Biochemist: Which surface does this 66-residue minibinder cover? Its target is a right-handed beta helix domain-containing protein from unclassified Candidatus Latescibacteria, possibly just one domain of it.

Target: MQFEDSSDDQNCILEYCELTNGSGVRIDSASPTISWCKIIGTGGGYGIEVSGSAETKPLITHTQIDNWVVGIRISKSSPLIDYCLLGMGNGVAISFHGPEGNPRVRFSDIYSIAGGEDAVLDARQNFWGTEALEQIERNEGQLGKKIVDCSDPLVTPHWDINWATGEAVWVEVESESWGEVKSKFE

Starting binder: MSEKFQKLFELAKEYNETGEIDEEKMDELVEEYTLWELFDGSEEYHEVFSAEFLNKILKRGLERDK

Predicted starting complex, target first:
């Protein structure tokens, strides 16, 4: 599935699609909405690839991305990613090749390492799997620099995963960070 | 092709061919480099990578830190 430069790309919507065993979604200088999709790979390649410019601003929301070398690969563009599940079958959940672009990741459940090259990926207010955080800490420690802003992490995930089957279900809950929880009890 | 990327590429090919990773070579790689450094290669090298392979390298790095 590919989206390219179009004057009407902000009106392009991919909803409730299940993309399995394919080559994923490619967005080049376009700003479609991807919503309520399953984008499941076979262990190779990229799930969603976004490129263009700082004005390339697709919305990726309520979507499951799993079993890719990179779940979402961002090159010099500014997608908004929220309420997504980046499953632990990904090698890298999200990569950002900067310095151009201002991608934002919010309110998502992230089970693999994410970060940027020549930039820091803005991924505040997400839920992180424990191992994903450990990998971020290890890689930043060895690099001597940050690759991702994962501050203000959420206390609970939005996706309920059946670990025996791999199926996931969206659960409508309020998003709270650890900072917000602690402030309520002080 | 940099030396670090050549080592990663060779290890990935062995994994694809045998289903196994040489632990001594893997340990050498994870002690010297991060995944993030290794990932900064050309896309043509990504054709030999798999999510499973990358996750094994990542997990070995954490195990070695203990």
């Amino acid at each position: 599935m590919q989206f390219e430069d179009s004057s009407d790309d902000q009106n392009c919507i991919l909803e409730y699609c299940e993309l399995t065993n394919g080559s994923g979604v490619r967005i080049d200088s376009a700003s479609p909405t991807i919503s309520w999709c399953k984008i499941i790979g076979t262990g190779g390649g990229y799930g969603i690839e976004v490129s263009g410019s700082a004005e390339t601003k697709p919305l990726i929301t309520h979507t499951q991305i799993d079993n890719w070398v990179v779940g979402i690969r961002i090159s010099k563009s500014s997608p908004l990613i929220d309420y997504c599940l980046l499953g632990m079958g990904n090698g890298v959940a999200i990569s950002f090749h900067g310095p151009e672009g201002n991608p934002r990741v919010r309110f998502s459940d992230i089970y693999s390492i994410a970060g940027g090259e020549d930039a820091v990926l803005d991924a505040r207010q997400n839920f992180w799997g424990t191992e994903a955080l450990e990998q971020i800490e290890r890689n930043e420690g060895q690099l001597g620099k940050k690759i991702v802003d994962c501050s203000d992490p959420l206390v609970t995930p939005h996706w309920d995963i059946n670990w025996a089957t791999g199926e996931a279900v969206w659960v409508e809950v309020e998003s709270e960070s650890w900072g917000e929880v602690k402030s309520k009890f002080e | 092709m940099s030396e670090k990327f050549q080592k990663l590429f060779e290890l990935a090919k062995e994994y694809n061919e045998t289903g196994e990773i040489d632990e001594e070579k893997m340990d050498e790689l994870v002690e010297e480099y991060t995944l993030w450094e290794l990932f900064d290669g050309s896309e043509e090298y990504h054709e030999v990578f798999s999510a499973e392979f990358l996750n094994k390298i990542l997990k070995r790095g954490l195990e070695r830190d203990k």

Structural biologist: It covers glycine-rich loops, a nonpolar patch around target Val92, Ile113 and Leu143, and a polar helical stretch including Gln135, Arg138 and Asn139. All the structures and binding outcomes here are computational estimates, with no measurement behind them.

Biochemist: What happens on changing binder histidine 46 to alanine?

Structural biologist: The mutant scores about level with the start, and the edit is not kept. In a binder loop, His46 hydrogen bonds to target Tyr46 and rests against it. Alanine loses the bond but touches target Gly45 and Tyr46, so the bond seems dispensable.

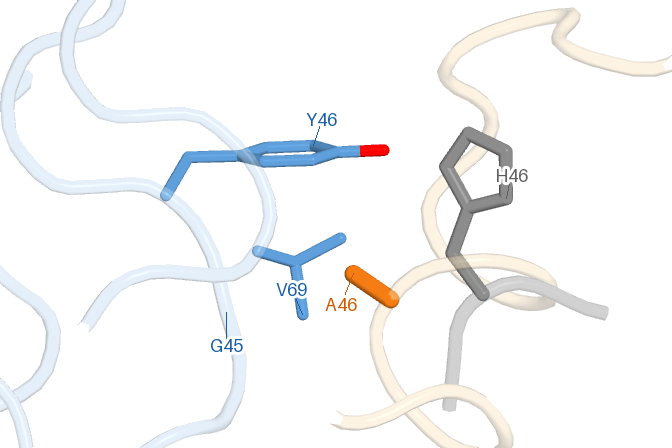
Histidine 46 to alanine, with the old side chain gray, the new one orange, and target Gly45, Tyr46 and Val69 blue. The close-ups each come from a single predicted structure, whose polar contacts are dashed; some don't hold up in repeat predictions, and the text doesn't count them.

Biochemist: And alanine 51 to leucine, in the fourth helix?

Structural biologist: It is predicted to bind far worse than the start. Ala51 nestles against target Gly43 and Asn90, with a backbone-to-backbone hydrogen bond to Gly43. The mutant cannot be placed reliably, probably because such close backbones leave no room for leucine.

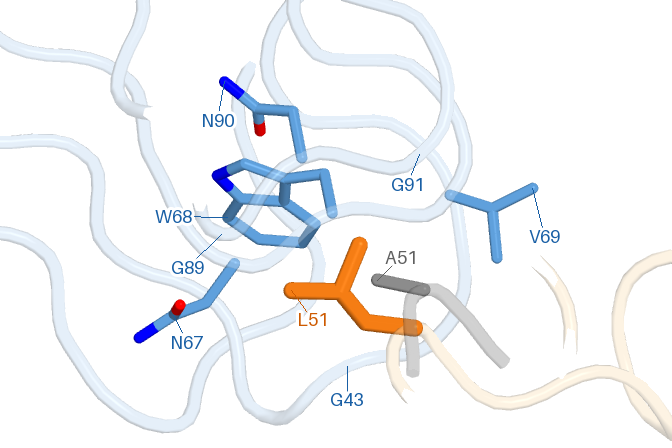
Alanine 51 to leucine, overlaid on the earlier pose beside target Gly43, Val69 and Asn90.

Biochemist: What about asparagine 55 to glycine?

Structural biologist: That scores below the start. Asn55, also in the fourth helix, hydrogen bonds to the backbone of target Asn90, while glycine makes no lasting contact. The missing bond and glycine's tendency to loosen helices may both contribute.

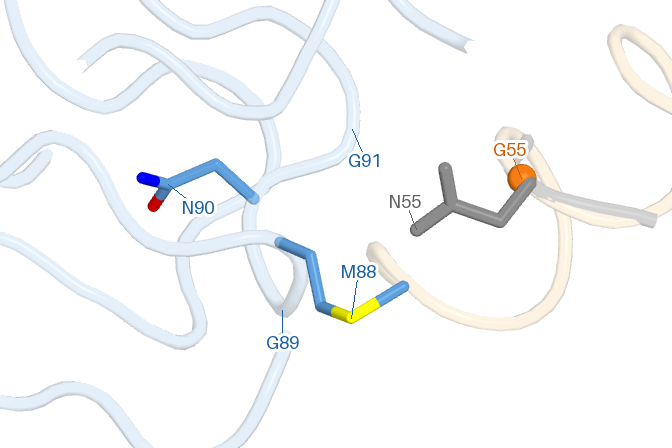
Asparagine 55 to glycine, near target Gly89, Asn90 and Gly91.

Biochemist: How does alanine 51 to methionine fare?

Structural biologist: Relative to the start, it is predicted to be very damaging. Alanine's close fit against target Gly43 and Asn90 gives way to an uncertain binding arrangement. Methionine is more flexible than leucine, but apparently still too large.

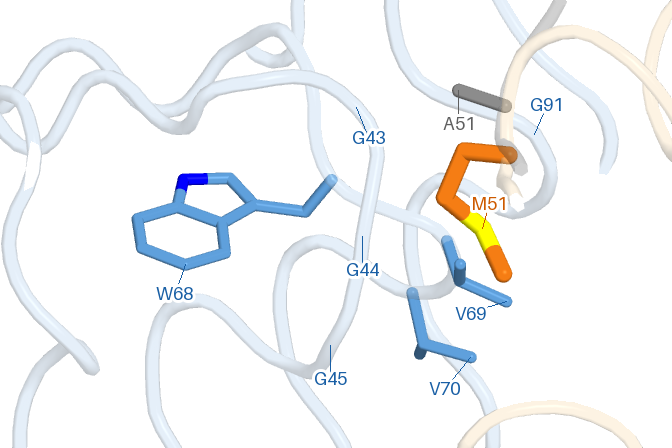
Alanine 51 to methionine, superimposed on the earlier pose near target Gly43, Trp68 and Val69.

Biochemist: And leucine 35 to phenylalanine, in the third helix?

Structural biologist: This mutant is predicted to bind better than the start and becomes the best design so far. Leu35 contacts target Asn139 through a backbone hydrogen bond, whereas Phe35 lies against target Val92. Binder Leu58 also gains contact with target Ile113. The larger ring plausibly covers this nonpolar patch more fully.

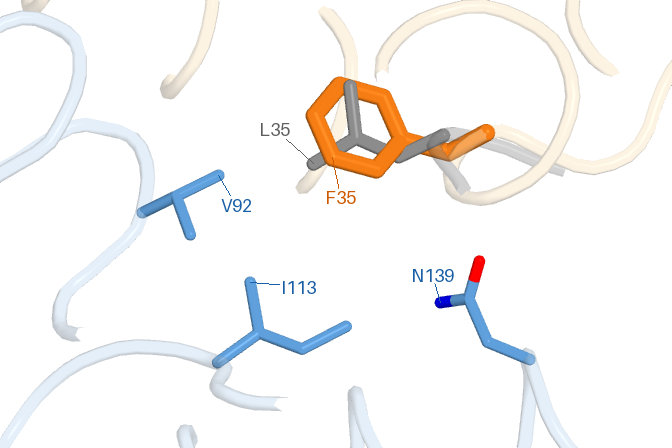
Leucine 35 to phenylalanine, with target Val92, Ile113 and Asn139.

Biochemist: With Phe35 in place, what does alanine 51 to valine do?

Structural biologist: It scores far below the best design so far. Valine preserves alanine's contacts, but along the helix binder Leu54, Asn55 and Leu58 lose their contacts with target Gly91, Asn90 and Ile113, respectively. Even modest added bulk seems to lever the helix away.

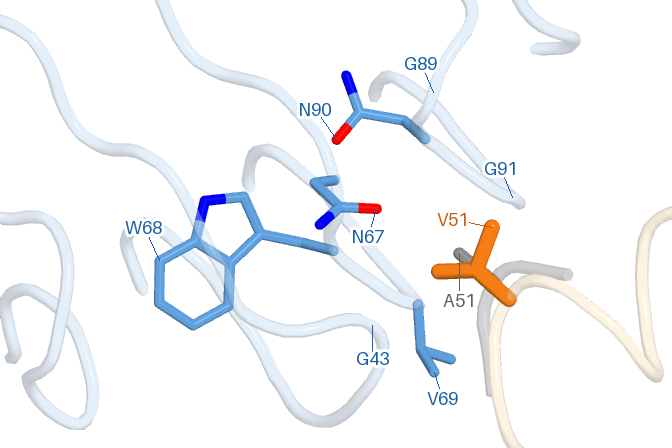
Alanine 51 to valine, among target Gly43, Asn90 and Gly91.

Biochemist: What comes of asparagine 55 to arginine?

Structural biologist: It is predicted to be tolerated, roughly matching the best design so far, which stays unchanged. The hydrogen bond moves from the backbone of target Asn90 to that of Gly89, and arginine leans on both residues. Another hydrogen bond donor can apparently do asparagine's job.

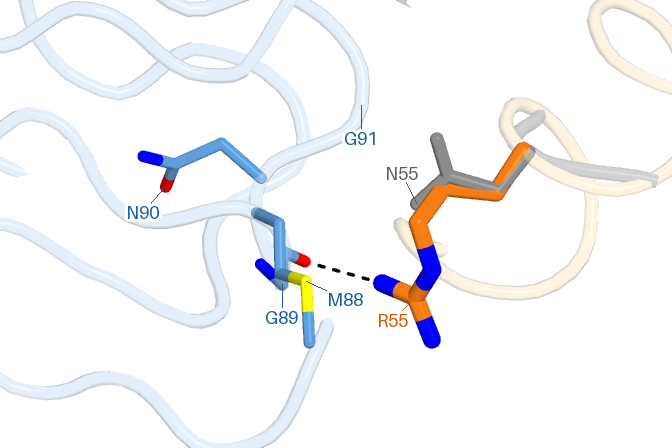
Asparagine 55 to arginine, beside target Gly89 and Asn90.

Biochemist: And leucine 62 to serine, farther along that helix?

Structural biologist: The edit is predicted to be harmless, but offers no gain and is left behind. Leu62 lies across target Glu131, Glu134, Gln135 and Arg138. Serine still touches Arg138 and hydrogen bonds to Gln135, while binder Leu58 loses its backbone bond to that glutamine. On this polar surface, the new bond may offset the losses.

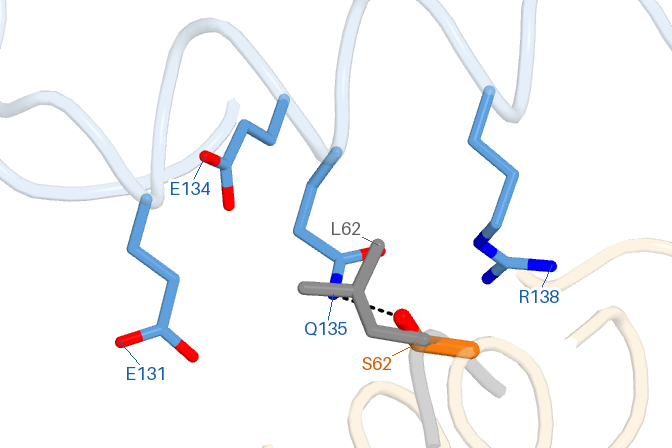
Leucine 62 to serine, facing target Glu131, Glu134, Gln135 and Arg138.

Biochemist: How about serine 50 to threonine?

Structural biologist: It scores much like the best design so far and is not adopted. Either side chain at this loop position only grazes target Gly43 and Val69, so the extra methyl group seems to add little.

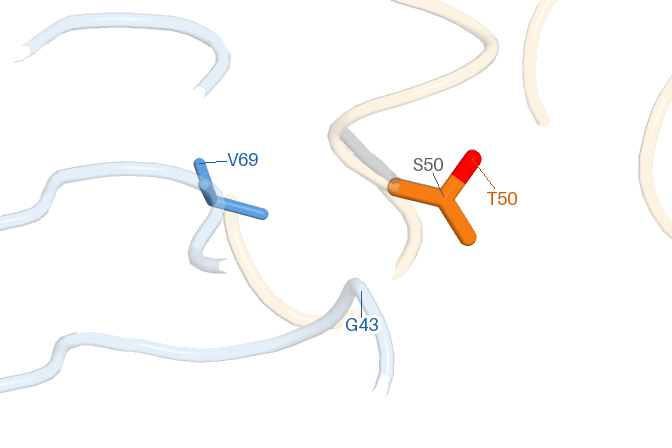
Serine 50 to threonine, near target Gly43 and Val69.

Biochemist: What about tyrosine 45 to phenylalanine?

Structural biologist: That is expected to help, and it joins Phe35 in the best design so far. Neither ring has a persistent target contact from this loop, although binder Thr34 gains hydrogen bonds to target Asn139 and Gln142. Removing the hydroxyl may change how the binder settles, but local contacts do not explain the gain.

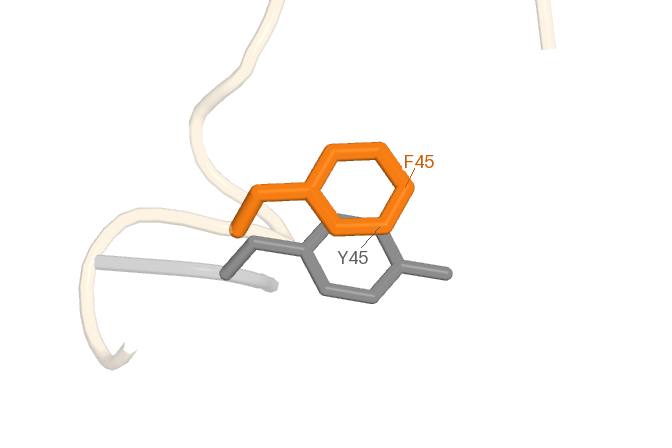
Tyrosine 45 to phenylalanine, with no target residue close enough to draw.

Biochemist: On that background, what does leucine 62 to aspartate do?

Structural biologist: The mutant is predicted to bind worse. Aspartate trades leucine's broad contact for a hydrogen bond to target Gln135 and a salt bridge with Arg138. Despite some gains elsewhere, binder Leu58 and Gly61 lose their backbone bonds to those residues, and Leu58 leaves target Ile113. Since neutral serine is tolerated, repulsion from target Glu131 and Glu134 is a plausible cause.

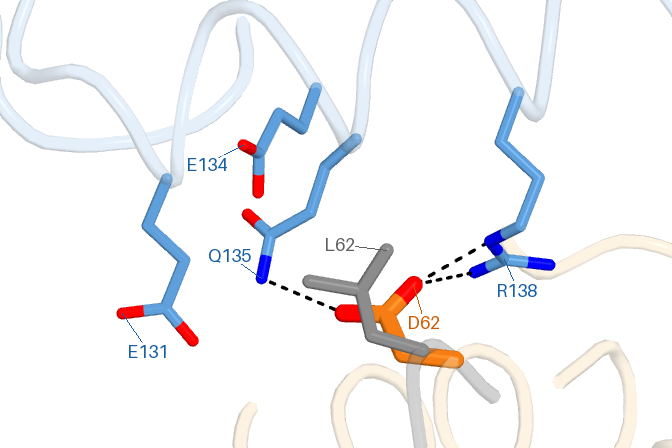
Leucine 62 to aspartate, opposite target Glu131, Glu134, Gln135 and Arg138.

Biochemist: And lysine 56 to glutamate?

Structural biologist: Compared with the best design so far, it is expected to hurt. Neither residue steadily touches the target, yet in the same helix Leu58 loses its backbone bond to target Gln135, and Leu62 loses contact with target Glu131. Added negative charge might be unwelcome near an acidic target, though the evidence is indirect.

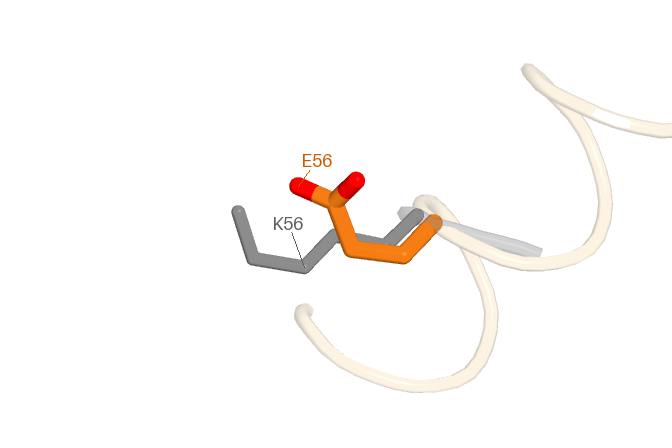
Lysine 56 to glutamate, with no target residue within drawing range.

Biochemist: What is the prediction for tryptophan 36 to alanine?

Structural biologist: It scores far below the best design so far. From the third helix, Trp36 fits among target Val92, Ile113, Leu143 and Ile147 and along Ala114 through Gly116. It also hydrogen bonds to the Gly116 backbone and, through its own backbone, to target Asn139. Alanine merely brushes target Glu117, and binder Thr34 loses its hydrogen bonds. The indole ring looks like an anchor.

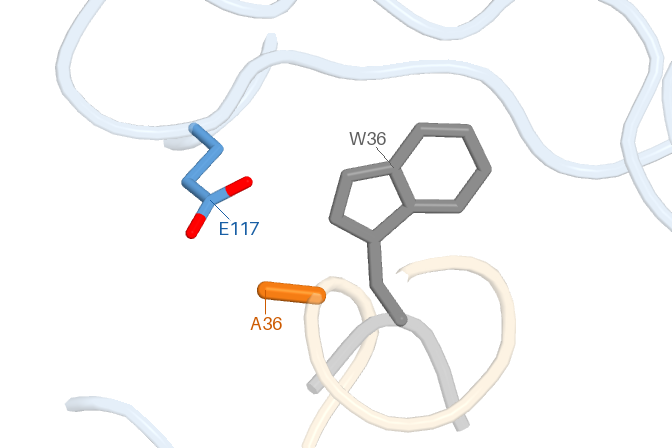
Tryptophan 36 to alanine near target Glu117, with the old binder overlaid on the new pose.

Biochemist: And tryptophan 36 to threonine?

Structural biologist: That too is predicted to be very harmful. Threonine keeps the backbone bond to target Asn139 and adds a side-chain bond there, but of the nonpolar pocket it reaches only Leu143. Binder Thr34 again loses its bonds. A small polar residue apparently cannot replace the buried ring.

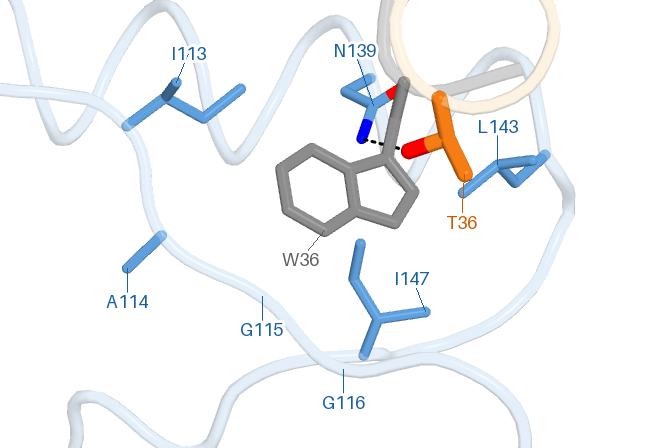
Tryptophan 36 to threonine, among target Ile113, Gly116, Asn139 and Leu143.

Biochemist: How does asparagine 55 to leucine compare?

Structural biologist: It is predicted to bind far worse than the best design so far, and no dependable pose emerges. Leucine is close to asparagine in size, but its side chain cannot hydrogen bond to the target Asn90 backbone. Covering that polar backbone with hydrocarbon may cost more than leaving it open, as glycine does.

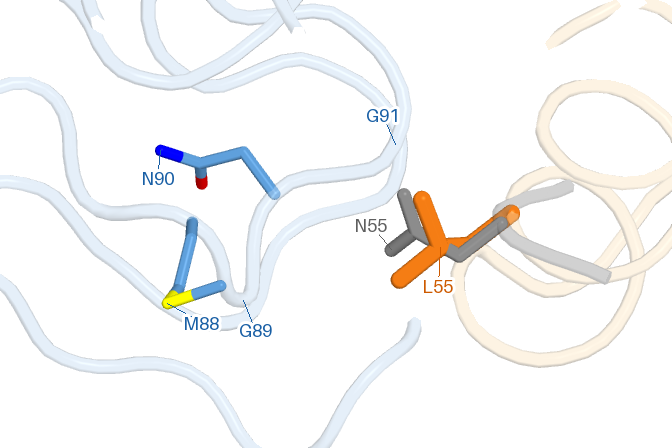
Asparagine 55 to leucine, placed on the earlier pose beside target Gly89 and Asn90.

Biochemist: What about its neighbor, leucine 54 to glutamate?

Structural biologist: This edit is expected to hurt badly. Leu54 rests on target Gly91, while the mutant has no trustworthy placement. Glutamate would probably bury a charge against the glycine without a compensating partner.

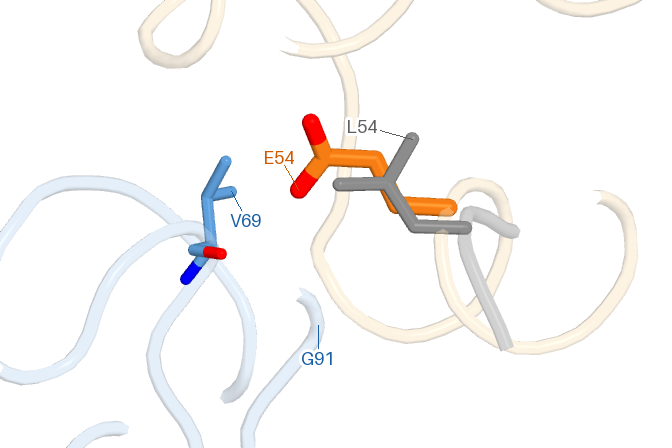
Leucine 54 to glutamate, overlaid on the earlier pose near target Val69 and Gly91.

Biochemist: And glutamate 37 to arginine, in the third helix?

Structural biologist: The mutant scores below the best design so far. Glu37 only skims target Leu143, and arginine makes fuller contact. However, binder Thr34 loses its bond to target Asn139, and Phe35 loses contact with target Ile113. The longer side chain may unsettle its neighbors.

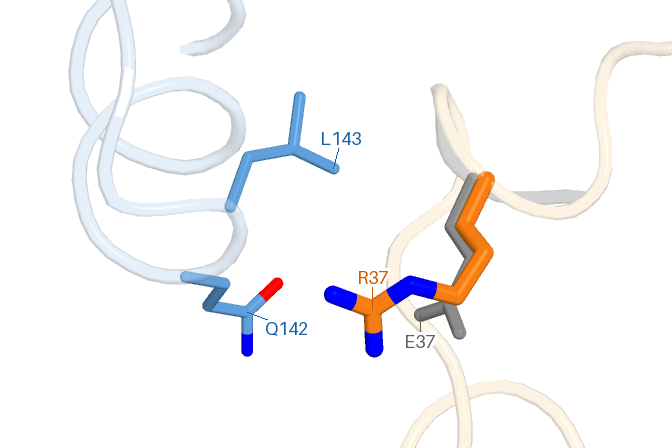
Glutamate 37 to arginine, beside target Gln142 and Leu143.

Biochemist: What does tryptophan 36 to histidine do?

Structural biologist: Against the best design so far, it is predicted to be severely damaging. Histidine retains only target Leu143 from tryptophan's partners, and the hydrogen bonds from binder positions 34 and 36 disappear. The smaller, more polar ring seems unable to span the pocket.

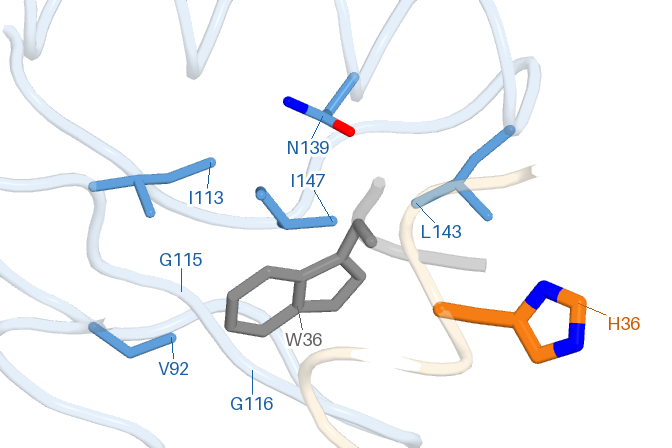
Tryptophan 36 to histidine, with target Val92, Ile113, Asn139 and Leu143.

Biochemist: Which design comes out best overall?

Structural biologist: The one combining leucine 35 to phenylalanine with tyrosine 45 to phenylalanine. It is predicted to bind far better than the start, with a confidently modelled interface.

Its sequence is: MSEKFQKLFELAKEYNETGEIDEEKMDELVEEYTFWELFDGSEEFHEVFSAEFLNKILKRGLERDK

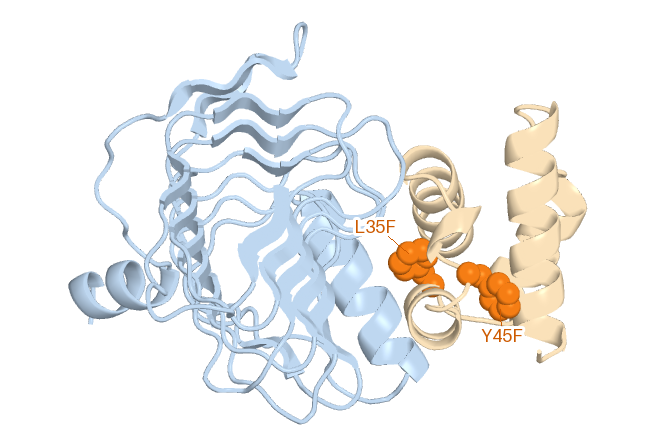
The final complex, with the target pale blue, the binder pale orange, and the edited Phe35 and Phe45 side chains as orange spheres.

Biochemist: So what does this target want from a binder?

Structural biologist: The predictions favor an aromatic center: binder Trp36 in the nonpolar pocket, with Phe35 beside it on target Val92 and Ile113. They also favor Phe45, apparently indirectly, and Thr34 hydrogen bonded to target Asn139 and Gln142. Along the fourth helix they favor a small residue at 51, nonpolar leucine at 54, and a hydrogen bond donor at 55. Binder positions 46, 50 and 62 allow some latitude. The things to avoid are shrinking Trp36, enlarging Ala51, removing the donor at 55, placing arginine at 37, and putting negative charge at 54, 56 or 62.